# Supplementary Note: The interface between a nanobody and penicillinase repressor, one substitution at a time

## The surface covered by the binder

The nanobody sat across a patch of the target where a loop next to a helix met the strands beside it. The target was penicillinase repressor from Bacillota, a protein that holds resistance genes in check; the sequence used may be one domain of it. Both chains were numbered sequentially from their first residue.

Target sequence: MEPEINLTNADWRLMDIVWDHEPIESPELCHIAEQKLGWKRTTTYTVLKRLCEKGYLVSELSVVTSLIARREAGRKEGSQLVNRGFKGSLPAFIAAFLEGGDLSSSEAAQIEKLLQEYRER

Starting nanobody sequence: QVKLQESGGGLVQPGESLTLSCAVSVRDGSILIMGWYRQAPGKQREMVASIKNDGKLKYLDSVKGRFTVSRDNTKNTVKLQMNSLKPEDTAIYYCNALVFLGGRYHYYWGQGTQVTVSS

Backbone model:
């Protein structure tokens, strides 16, 4: 059974910065978080500590790096949504999304190409 | 338990090249990051280059385009190709690695190898 990912909105925002700048010293991480998110240093360290405790970041000698890739975190979050909202049915999720009319012609073409490539593997 | 052994340092003229190499000896562990730091006399240690196990790279701005880091995950070695060396590159260069061992991540350091660039 695949382990679930547990990232709050604040967690995602700090992870975003780390993925873009890692390995990064924690004072510099605080500087960027202040610039991009308006966070106080204490907020950044609280979220950093929480992400380290959850196993998504490591901070050692004040150097921070991620333990999960951005694509993998996104895939796991999406999988959890499908499981929770659609009983694990990706086709049901896709159908519901398409009913909402959120897909442009360009996006539809790109998705068709991705599905064709998947089937040919 | 984890040992890092650097080699390849030396004395060179400005504009010349050196290749540093570091072998990481670890049993029942995995290496997330390998990299190089340097420290010149009277200055703080600074990161020169790093490479994650997925190939993600980072370089110190002043060495971009001149230095290239690479790693061999089969042999657990990291190399630093240093081209167009300048006197300001003179420093002790330290190999480091972030290793998962015994359920936790920890940084390990080599003893350092001297690089001297002089006219």
């Amino acid at each position: 059974m695949e382990p679930e990912i547990n990232l709050t909105n604040a967690d995602w925002r700090l992870m975003d910065i780390v993925w873009d700048h890692e390995p990064i010293e924690s004072p510099e991480l605080c500087h960027i978080a202040e610039q991009k998110l308006g966070w106080k240093r204490t907020t950044t360290y609280t979220v950093l500590k929480r992400l380290c405790e959850k196993g998504y970041l490591v901070s050692e000698l004040s150097v921070v790096t991620s333990l999960i890739a951005r694509r993998e975190a996104g895939r796991k979050e999406g999988s959890q949504l499908v499981n929770r909202g659609f009983k694990g049915s990706l086709p049901a999720f896709i159908a519901a999304f398409l009913e909402g009319g959120d897909l442009s012609s360009s996006e539809a073409a790109q998705i068709e190409k991705l599905l064709q490539e998947y089937r040919e593997r | 338990q984890v040992k890092l052994q650097e080699s390849g340092g030396g004395l060179v003229q400005p504009g010349e090249s050196l290749t540093l190499s570091c072998a990481v000896s670890v049993r029942d562990g995995s290496i997330l990051i390998m990299g190089w730091y340097r420290q010149a006399p009277g200055k703080q240690r600074e990161m020169v280059a790093s490479i994650k196990n997925d190939g993600k790279l980072k370089y110190l701005d002043s060495v971009k385009g001149r230095f290239t880091v690479s790693r061999d995950n089969t042999k657990n070695t990291v190399k630093l190709q240093m081209n167009s060396l300048k006197p300001e590159d003179t420093a002790i260069y330290y190999c480091n690695a972030l290793v998962f061992l015994g359920g936790r991540y920890h940084y390990y350091w080599g003893q350092g190898t001297q690089v001297t660039v002089s006219s």

The patch mixed two kinds of chemistry. Acidic residues E22, E25, E28 and E60 gave it negative charge, while P23, V58, L61, V63 and L67 offered nonpolar surface, with T65 and S66 adding small polar groups. In the starting nanobody, K52, K56 and K58 of CDR2 lay over the loop at E22 and P23, I33 of CDR1 rested on T65, and Y105, H106 and Y107 of CDR3 reached the region from E60 to L67.

The structures and the effects on binding were all computed: they are presumably reasonable guesses from a structure prediction model, and nothing was measured. Each step below made one or more substitutions in the running best, meaning the best-ranked design up to that point.

## CDR3 near E60 and CDR2 over the E22 loop

The first step paired Y105M with H106K, two neighbors in CDR3. Y105 had rested against target L67, and H106 had hydrogen-bonded to target E60. Binding was evaluated for Y105M with H106K, which was predicted to hurt it badly, so the starting design remained the running best. The model could not place the altered nanobody with confidence, leaving no new contacts to read. The old contacts did not explain the size of the loss, since a lysine near E60 would seem compatible in charge.

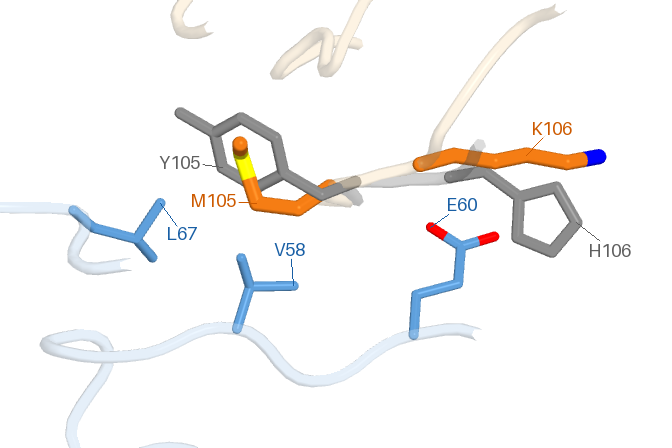
Close-up of Y105->M and H106->K near target residues V58, E60 and L67, with the old side chains in gray, the new ones in orange and the target's residues in blue. These views use one predicted model apiece and draw its polar contacts as dashes; the discussion ignores those that don't recur across predictions.

The next step moved to CDR2 with K52A and K56R. K52 had formed a salt bridge with target E22 and hydrogen bonds to S66, both to its side chain and to its backbone. K56 had also paired with E22, and its side chain had hydrogen-bonded to the backbone of W19. The variant carrying K52A and K56R was predicted to bind the target far less avidly than the running best, which stayed in place. No dependable pose emerged. K52A removed a positive charge facing E22, a likely contributor, but K56R kept its charge, and the pair was never separated.

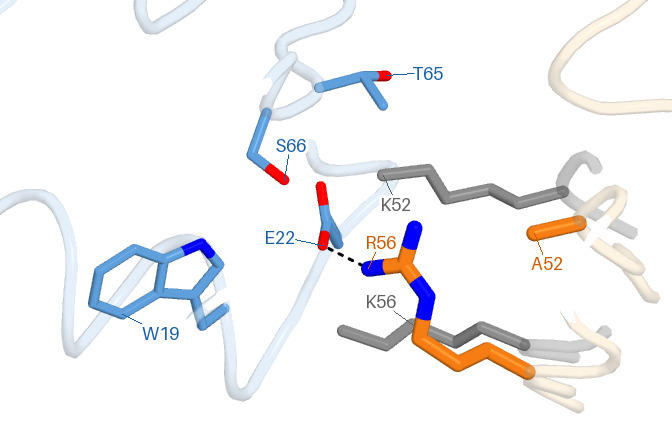
Close-up of K52->A and K56->R near target residues W19, E22, T65 and S66.

The third step combined K58F in CDR2 with L98W and Y105S in CDR3. The K58 side chain had hydrogen-bonded to the backbone of H21 and P23 while lying against P23. L98 had made only marginal contact with V58 and T65, and Y105 had rested on L67. The predicted outcome of K58F, L98W and Y105S for engagement of the target was a large loss, and the set was not carried forward. Again the model settled on no trustworthy placement. Phenylalanine could not have replaced the polar contacts of K58, which may have contributed, though three changes at once hid the share of each.

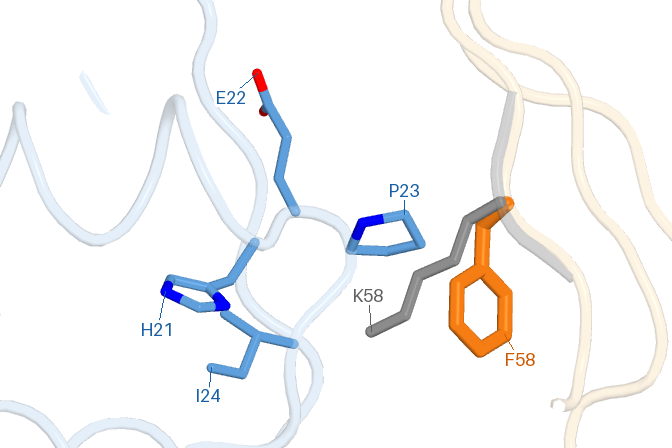
Close-up of K58->F, laid onto the earlier design's pose, near target residues H21, E22, P23 and I24.

## CDR3 along E60 to V63, and CDR2 at P23

Next, Y107M was made alone. Y107, in CDR3, had lain against target E60 and V63. Substitution Y107M; predicted standing against the running best: above it, by a plain margin. It became the new running best. M107 kept both neighbors and added L61, and L98 now touched E60. In exchange, K58 lost its hydrogen bond to the backbone of P23, and H106 lost its bond to E60. The likely reason was that a nonpolar, unbranched side chain suited the surface formed by L61 and V63.

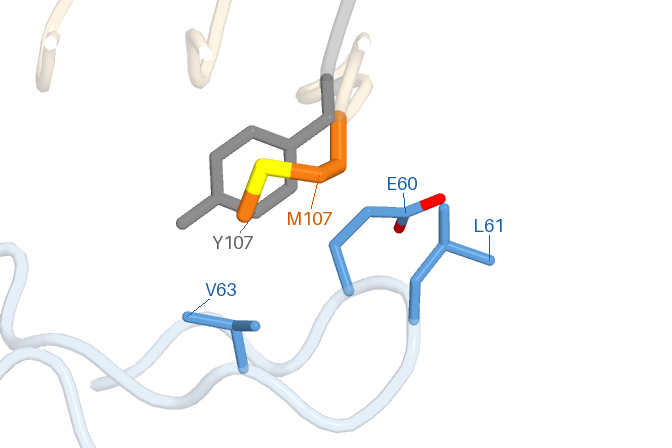
Close-up of Y107->M near target residues E60, L61 and V63.

With M107 in place, the following step joined S50L in CDR2 to Y105N in CDR3. S50 had touched P23, and Y105 had rested on V58 and L67. Binding was evaluated for S50L with Y105N, which was predicted to help it plainly, and the pair was carried forward. L50 reached V63 as well as P23, whereas N105 kept V58 but gave up L67. Elsewhere, L32 came to rest on T65, and K52 gained packing against E22 and T65. Leucine's larger nonpolar surface offered a plausible reason at position 50, but the contribution of N105 could not be isolated.

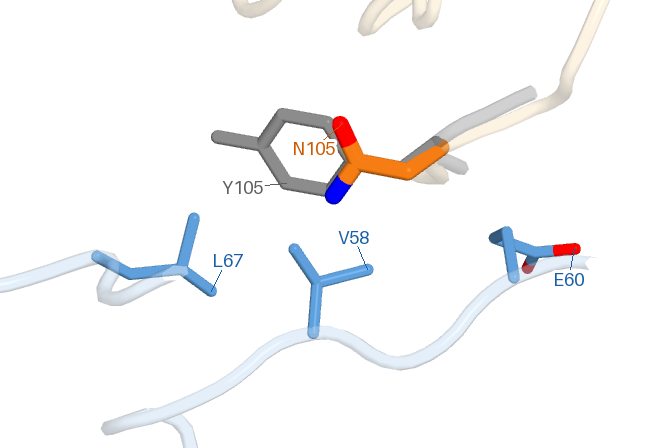
Close-up of Y105->N near target residues V58, E60 and L67.

## CDR1 at T65, and CDR3 across V58 and E60

I33P and K56P were then introduced together. I33, in CDR1, had packed against T65; K56, in CDR2, had held E22 by a salt bridge and the backbone of W19 by a hydrogen bond. The variant with I33P and K56P was predicted to bind the target far less avidly than the running best, which was retained. The model gave no reliable pose for it. Proline at 56 carried no charge to answer E22, and proline also restricts the backbone, so either change could have done harm.

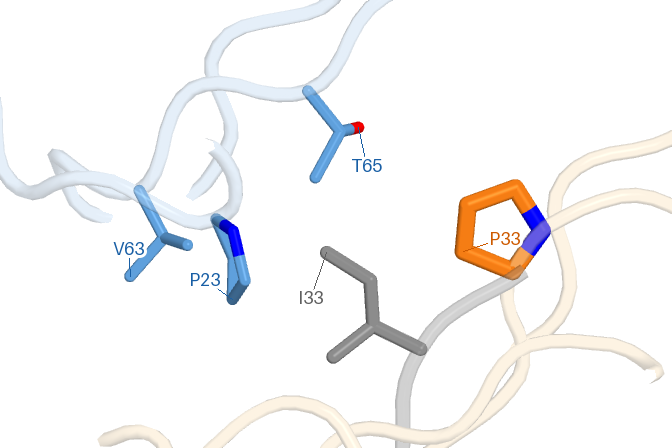
Close-up of I33->P near target residues P23, V63 and T65.

L98Y and N105H followed, both in CDR3. L98 had packed on V58 and E60, and N105 on V58. The predicted outcome of L98Y with N105H for engagement of the target was a plain loss, and the running best did not change. Curiously, no listed contact disappeared: Y98 still met V58 and E60 and added a side-chain hydrogen bond to the backbone of E60, while H105 touched L67 as well as V58. The contacts therefore did not explain the result, and they served as a reminder that more contacts need not mean better predicted binding.

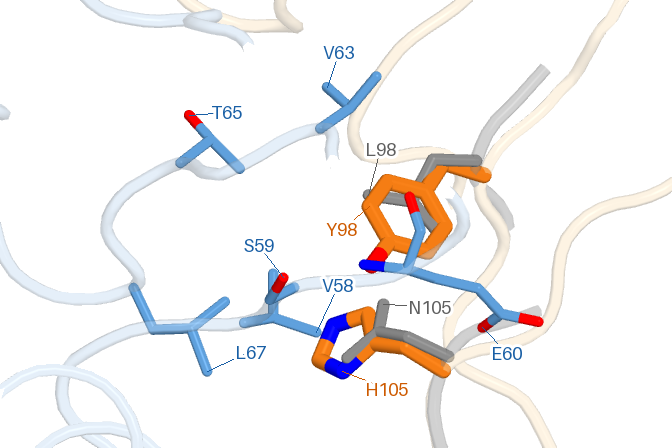
Close-up of L98->Y and N105->H near target residues V58, S59, E60, V63, T65 and L67.

M107E came next, as a single change. M107 had packed on target L61 and V63. Substitution M107E; predicted standing against the running best: below it, by a plain margin. M107 was kept. E107 still touched L61 but no longer packed on V63, and its negative charge lay close to that of E60. Repulsion between like charges, together with the loss of nonpolar contact, was the likely reason.

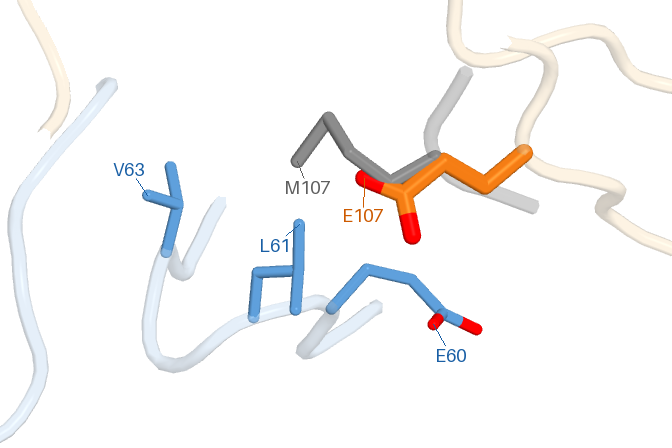
Close-up of M107->E near target residues E60, L61 and V63.

## CDR2 toward E28, and CDR3 at V58

The next set was K58N, L98A and N105Y. In the running best, K58 had packed on P23 and formed a salt bridge with target E28; L98 had covered V58 and E60; and N105 had touched V58. Binding was evaluated for K58N, L98A and N105Y, which were predicted to hurt it badly as a set, and none was kept. N58 made a side-chain hydrogen bond to the backbone of P23 but had no charge to pair with E28. A98 held no lasting contact, although Y105 packed on both V58 and E60. The loss of charge at 58 and of nonpolar bulk at 98 probably outweighed what Y105 added.

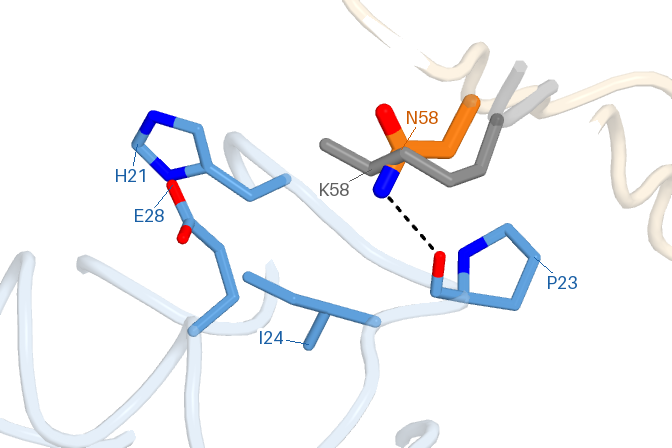
Close-up of K58->N near target residues H21, P23, I24 and E28.

K56V and N105K were tried next. K56 had bridged to E22 and hydrogen-bonded to the backbone of W19, and N105 had packed on V58. The variant with K56V and N105K was predicted to bind the target far less avidly than the running best, so both original residues stayed. Its placement was too uncertain to yield contacts. Valine could not supply the charge that had faced E22, a likely part of the loss; the share due to K105 remained unknown.

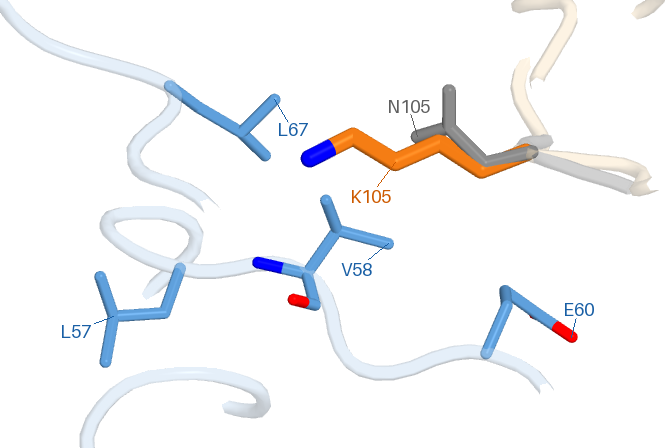
Close-up of N105->K, laid onto the earlier design's pose, near target residues L57, V58, E60 and L67.

## CDR1 and CDR2 between T65 and P23

L32I and I33Y changed two neighbors in CDR1, alongside L57F in CDR2. Both L32 and I33 had packed on T65, while L57 had only grazed E22 and P23. The predicted outcome of L32I, I33Y and L57F for engagement of the target was a large loss, and the running best stood. No confident arrangement was found. Tyrosine at 33 was larger and more polar than isoleucine and may have fitted poorly, but nothing separated it from the other two changes.

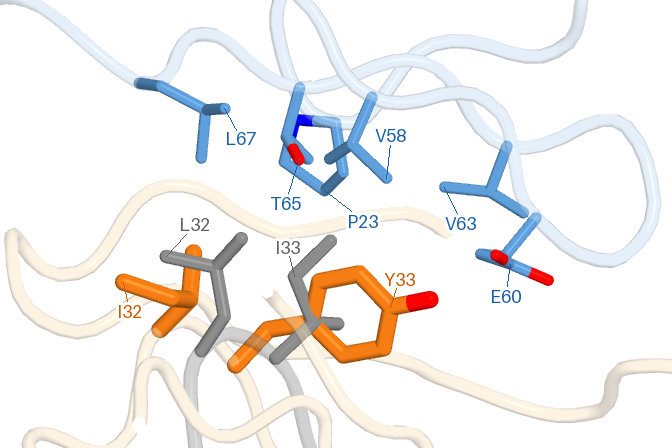
Close-up of L32->I and I33->Y near target residues P23, V58, E60, V63, T65 and L67.

L50N and N105V were then made together, revisiting two positions that had changed earlier. L50 had packed on P23 and V63, and N105 on V58. Substitution set L50N and N105V; predicted standing against the running best: far below it. L50 and N105 were kept. The model again offered no firm pose. Asparagine was a poor chemical match for the nonpolar surface of P23 and V63, which probably mattered, though the effect of V105 was not isolated.

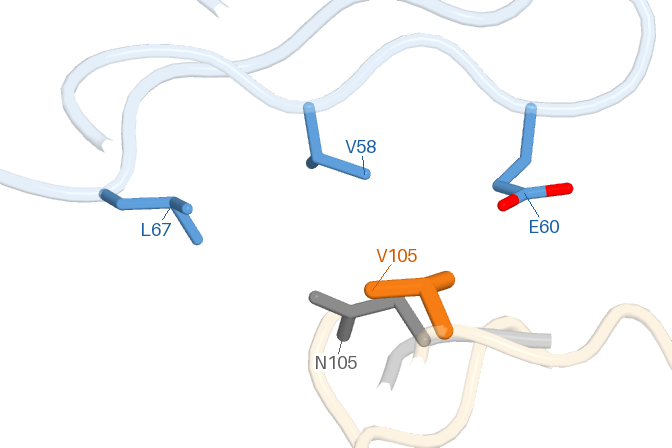
Close-up of N105->V, laid onto the earlier design's pose, near target residues V58, E60 and L67.

L57I was tested alone. L57, in CDR2, had made slight contact with E22 and P23. Binding was evaluated for L57I, which was predicted to neither help nor hurt it, and the running best kept L57. I57 still brushed P23. The two side chains were alike in size and polarity and sat at the margin of the interface, which probably explained the small effect.

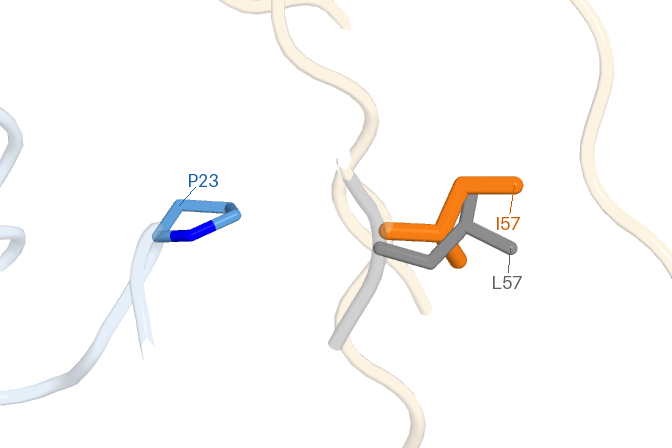
Close-up of L57->I near target residue P23.

L57I then returned in a set with I33L in CDR1 and H106S in CDR3. I33 had packed on T65, L57 had only skimmed the target, and H106 had held no steady contact with it. The variant with I33L, L57I and H106S was predicted to bind the target plainly more avidly than the running best, and it took that place. L33 now packed on P23 as well as T65, I57 still skimmed P23, and S106 remained without a steady contact. The added nonpolar contact made I33L the likeliest source of the gain, especially as L57I alone had been neutral, but H106S was never tested apart from it.

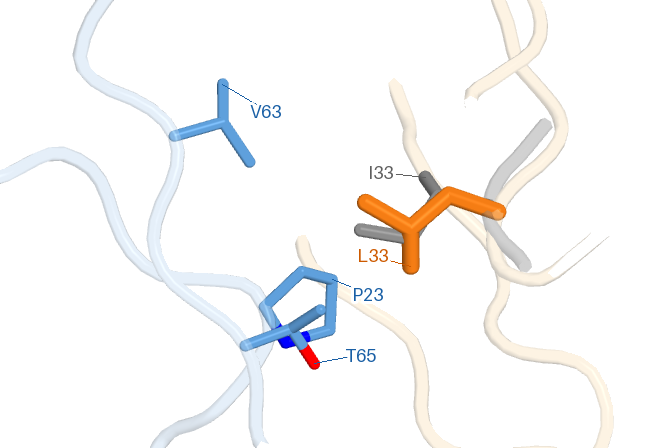
Close-up of I33->L near target residues P23, V63 and T65.

## L98 in CDR3 and the lysines of CDR2

L98A was made as a single substitution. L98 had packed on V58 and E60. The predicted outcome of L98A for engagement of the target was a large loss, and L98 was retained. The model lost its confident pose altogether. Because nothing else had changed, the loss could be assigned to this position: alanine was probably too small to fill the nonpolar contact that leucine had made.

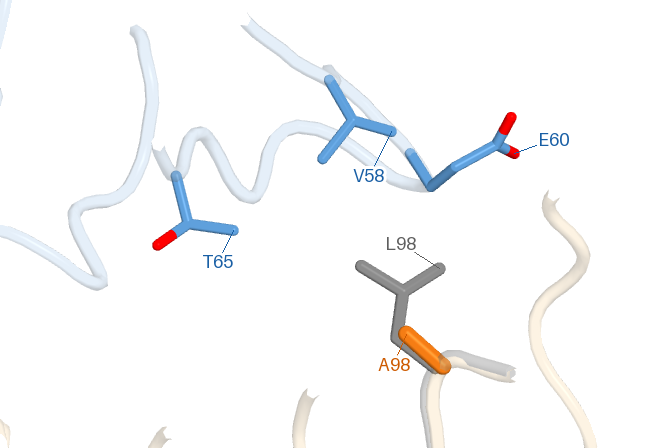
Close-up of L98->A, laid onto the earlier design's pose, near target residues V58, E60 and T65.

K58R, also a single change, exchanged one positive side chain for another. K58 had packed on P23 and paired with E28. Substitution K58R; predicted standing against the running best: level with it. K58 was kept. R58 preserved both contacts and added side-chain hydrogen bonds to the backbone of H21 and P23. Retention of the positive charge facing E28 was the likely reason that binding was expected to hold, although the extra hydrogen bonds brought no predicted gain.

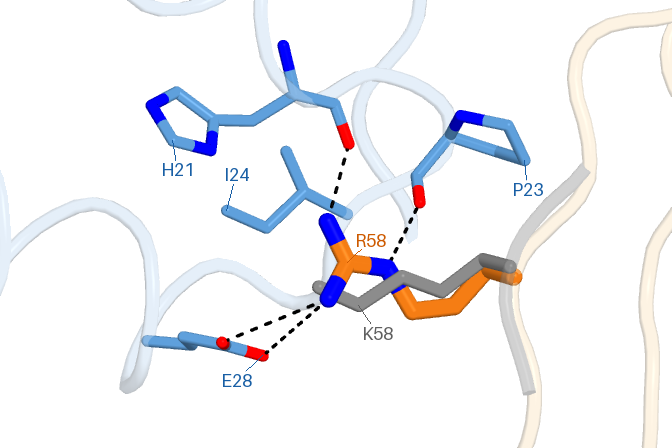
Close-up of K58->R near target residues H21, P23, I24 and E28.

The last set was K56A, K58S and L98R. K56 had bridged to E22 and bonded to the backbone of W19, K58 had paired with E28, and L98 had covered V58 and E60. Binding was evaluated for K56A, K58S and L98R, which were predicted to hurt it badly together, and the running best was left unchanged. No dependable pose remained. The set removed two positive charges that had faced acidic residues and put a charged side chain in place of nonpolar L98; any of these could have contributed.

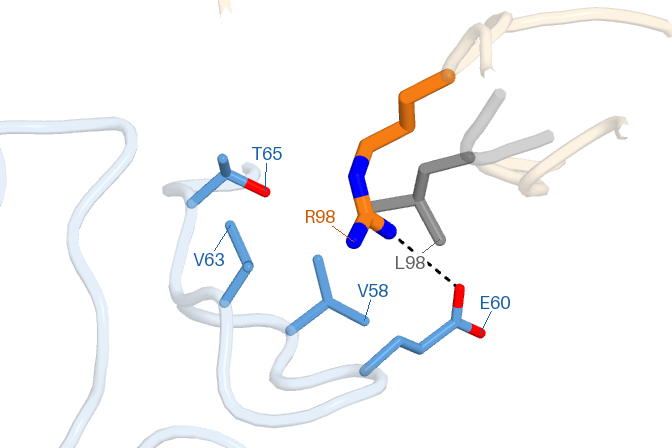
Close-up of L98->R near target residues V58, E60, V63 and T65.

## The final complex

The overall best was the design that had gained I33L, L57I and H106S on top of Y107M, S50L and Y105N. It was predicted to bind far better than the starting nanobody, with a confidently modelled interface.

Final nanobody sequence: QVKLQESGGGLVQPGESLTLSCAVSVRDGSILLMGWYRQAPGKQREMVALIKNDGKIKYLDSVKGRFTVSRDNTKNTVKLQMNSLKPEDTAIYYCNALVFLGGRNSMYWGQGTQVTVSS

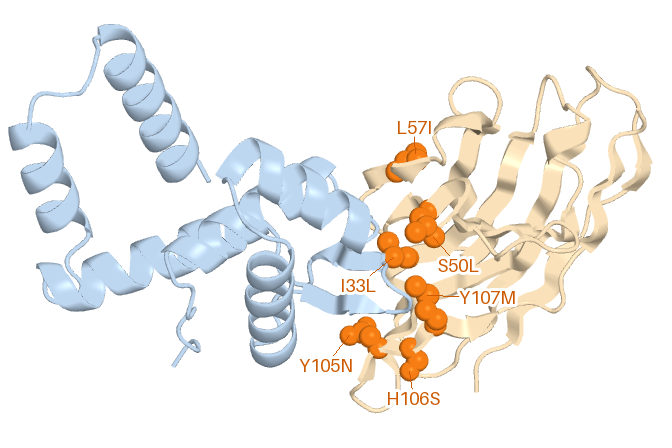
The whole final complex, with the target in pale blue, the binder in pale orange and the side chains that differ from the start shown as orange spheres.

## What this surface asked of a binder

The predictions favored positive charge in CDR2 facing the target's acidic residues. K52 and K56 both paired with E22, and every set that replaced either one fell far behind. Even K56R did so, but only alongside K52A, so arginine at 56 was not judged fairly. At 58, lysine and arginine were equivalent opposite E28, while phenylalanine, asparagine and serine appeared only in sets that lost heavily.

They also favored nonpolar side chains over P23, V58, L61 and V63. L98 had the clearest support: alanine alone was a large loss, and tyrosine, tryptophan and arginine all came in losing sets. Methionine at 107 was better than tyrosine or glutamate, each comparison resting on a single change. Leucine at 50 and at 33 belonged to improved sets, which made both good choices without proving their separate worth.

Some positions gave weaker guidance. Asparagine at 105 came in with an improvement, but no substitution there was tested alone. Position 57 accepted leucine or isoleucine, and position 106 needed no contact in the final design. What the predictions advised against was negative charge near E60, loss of the CDR2 lysines' charge, and a shortened side chain at 98.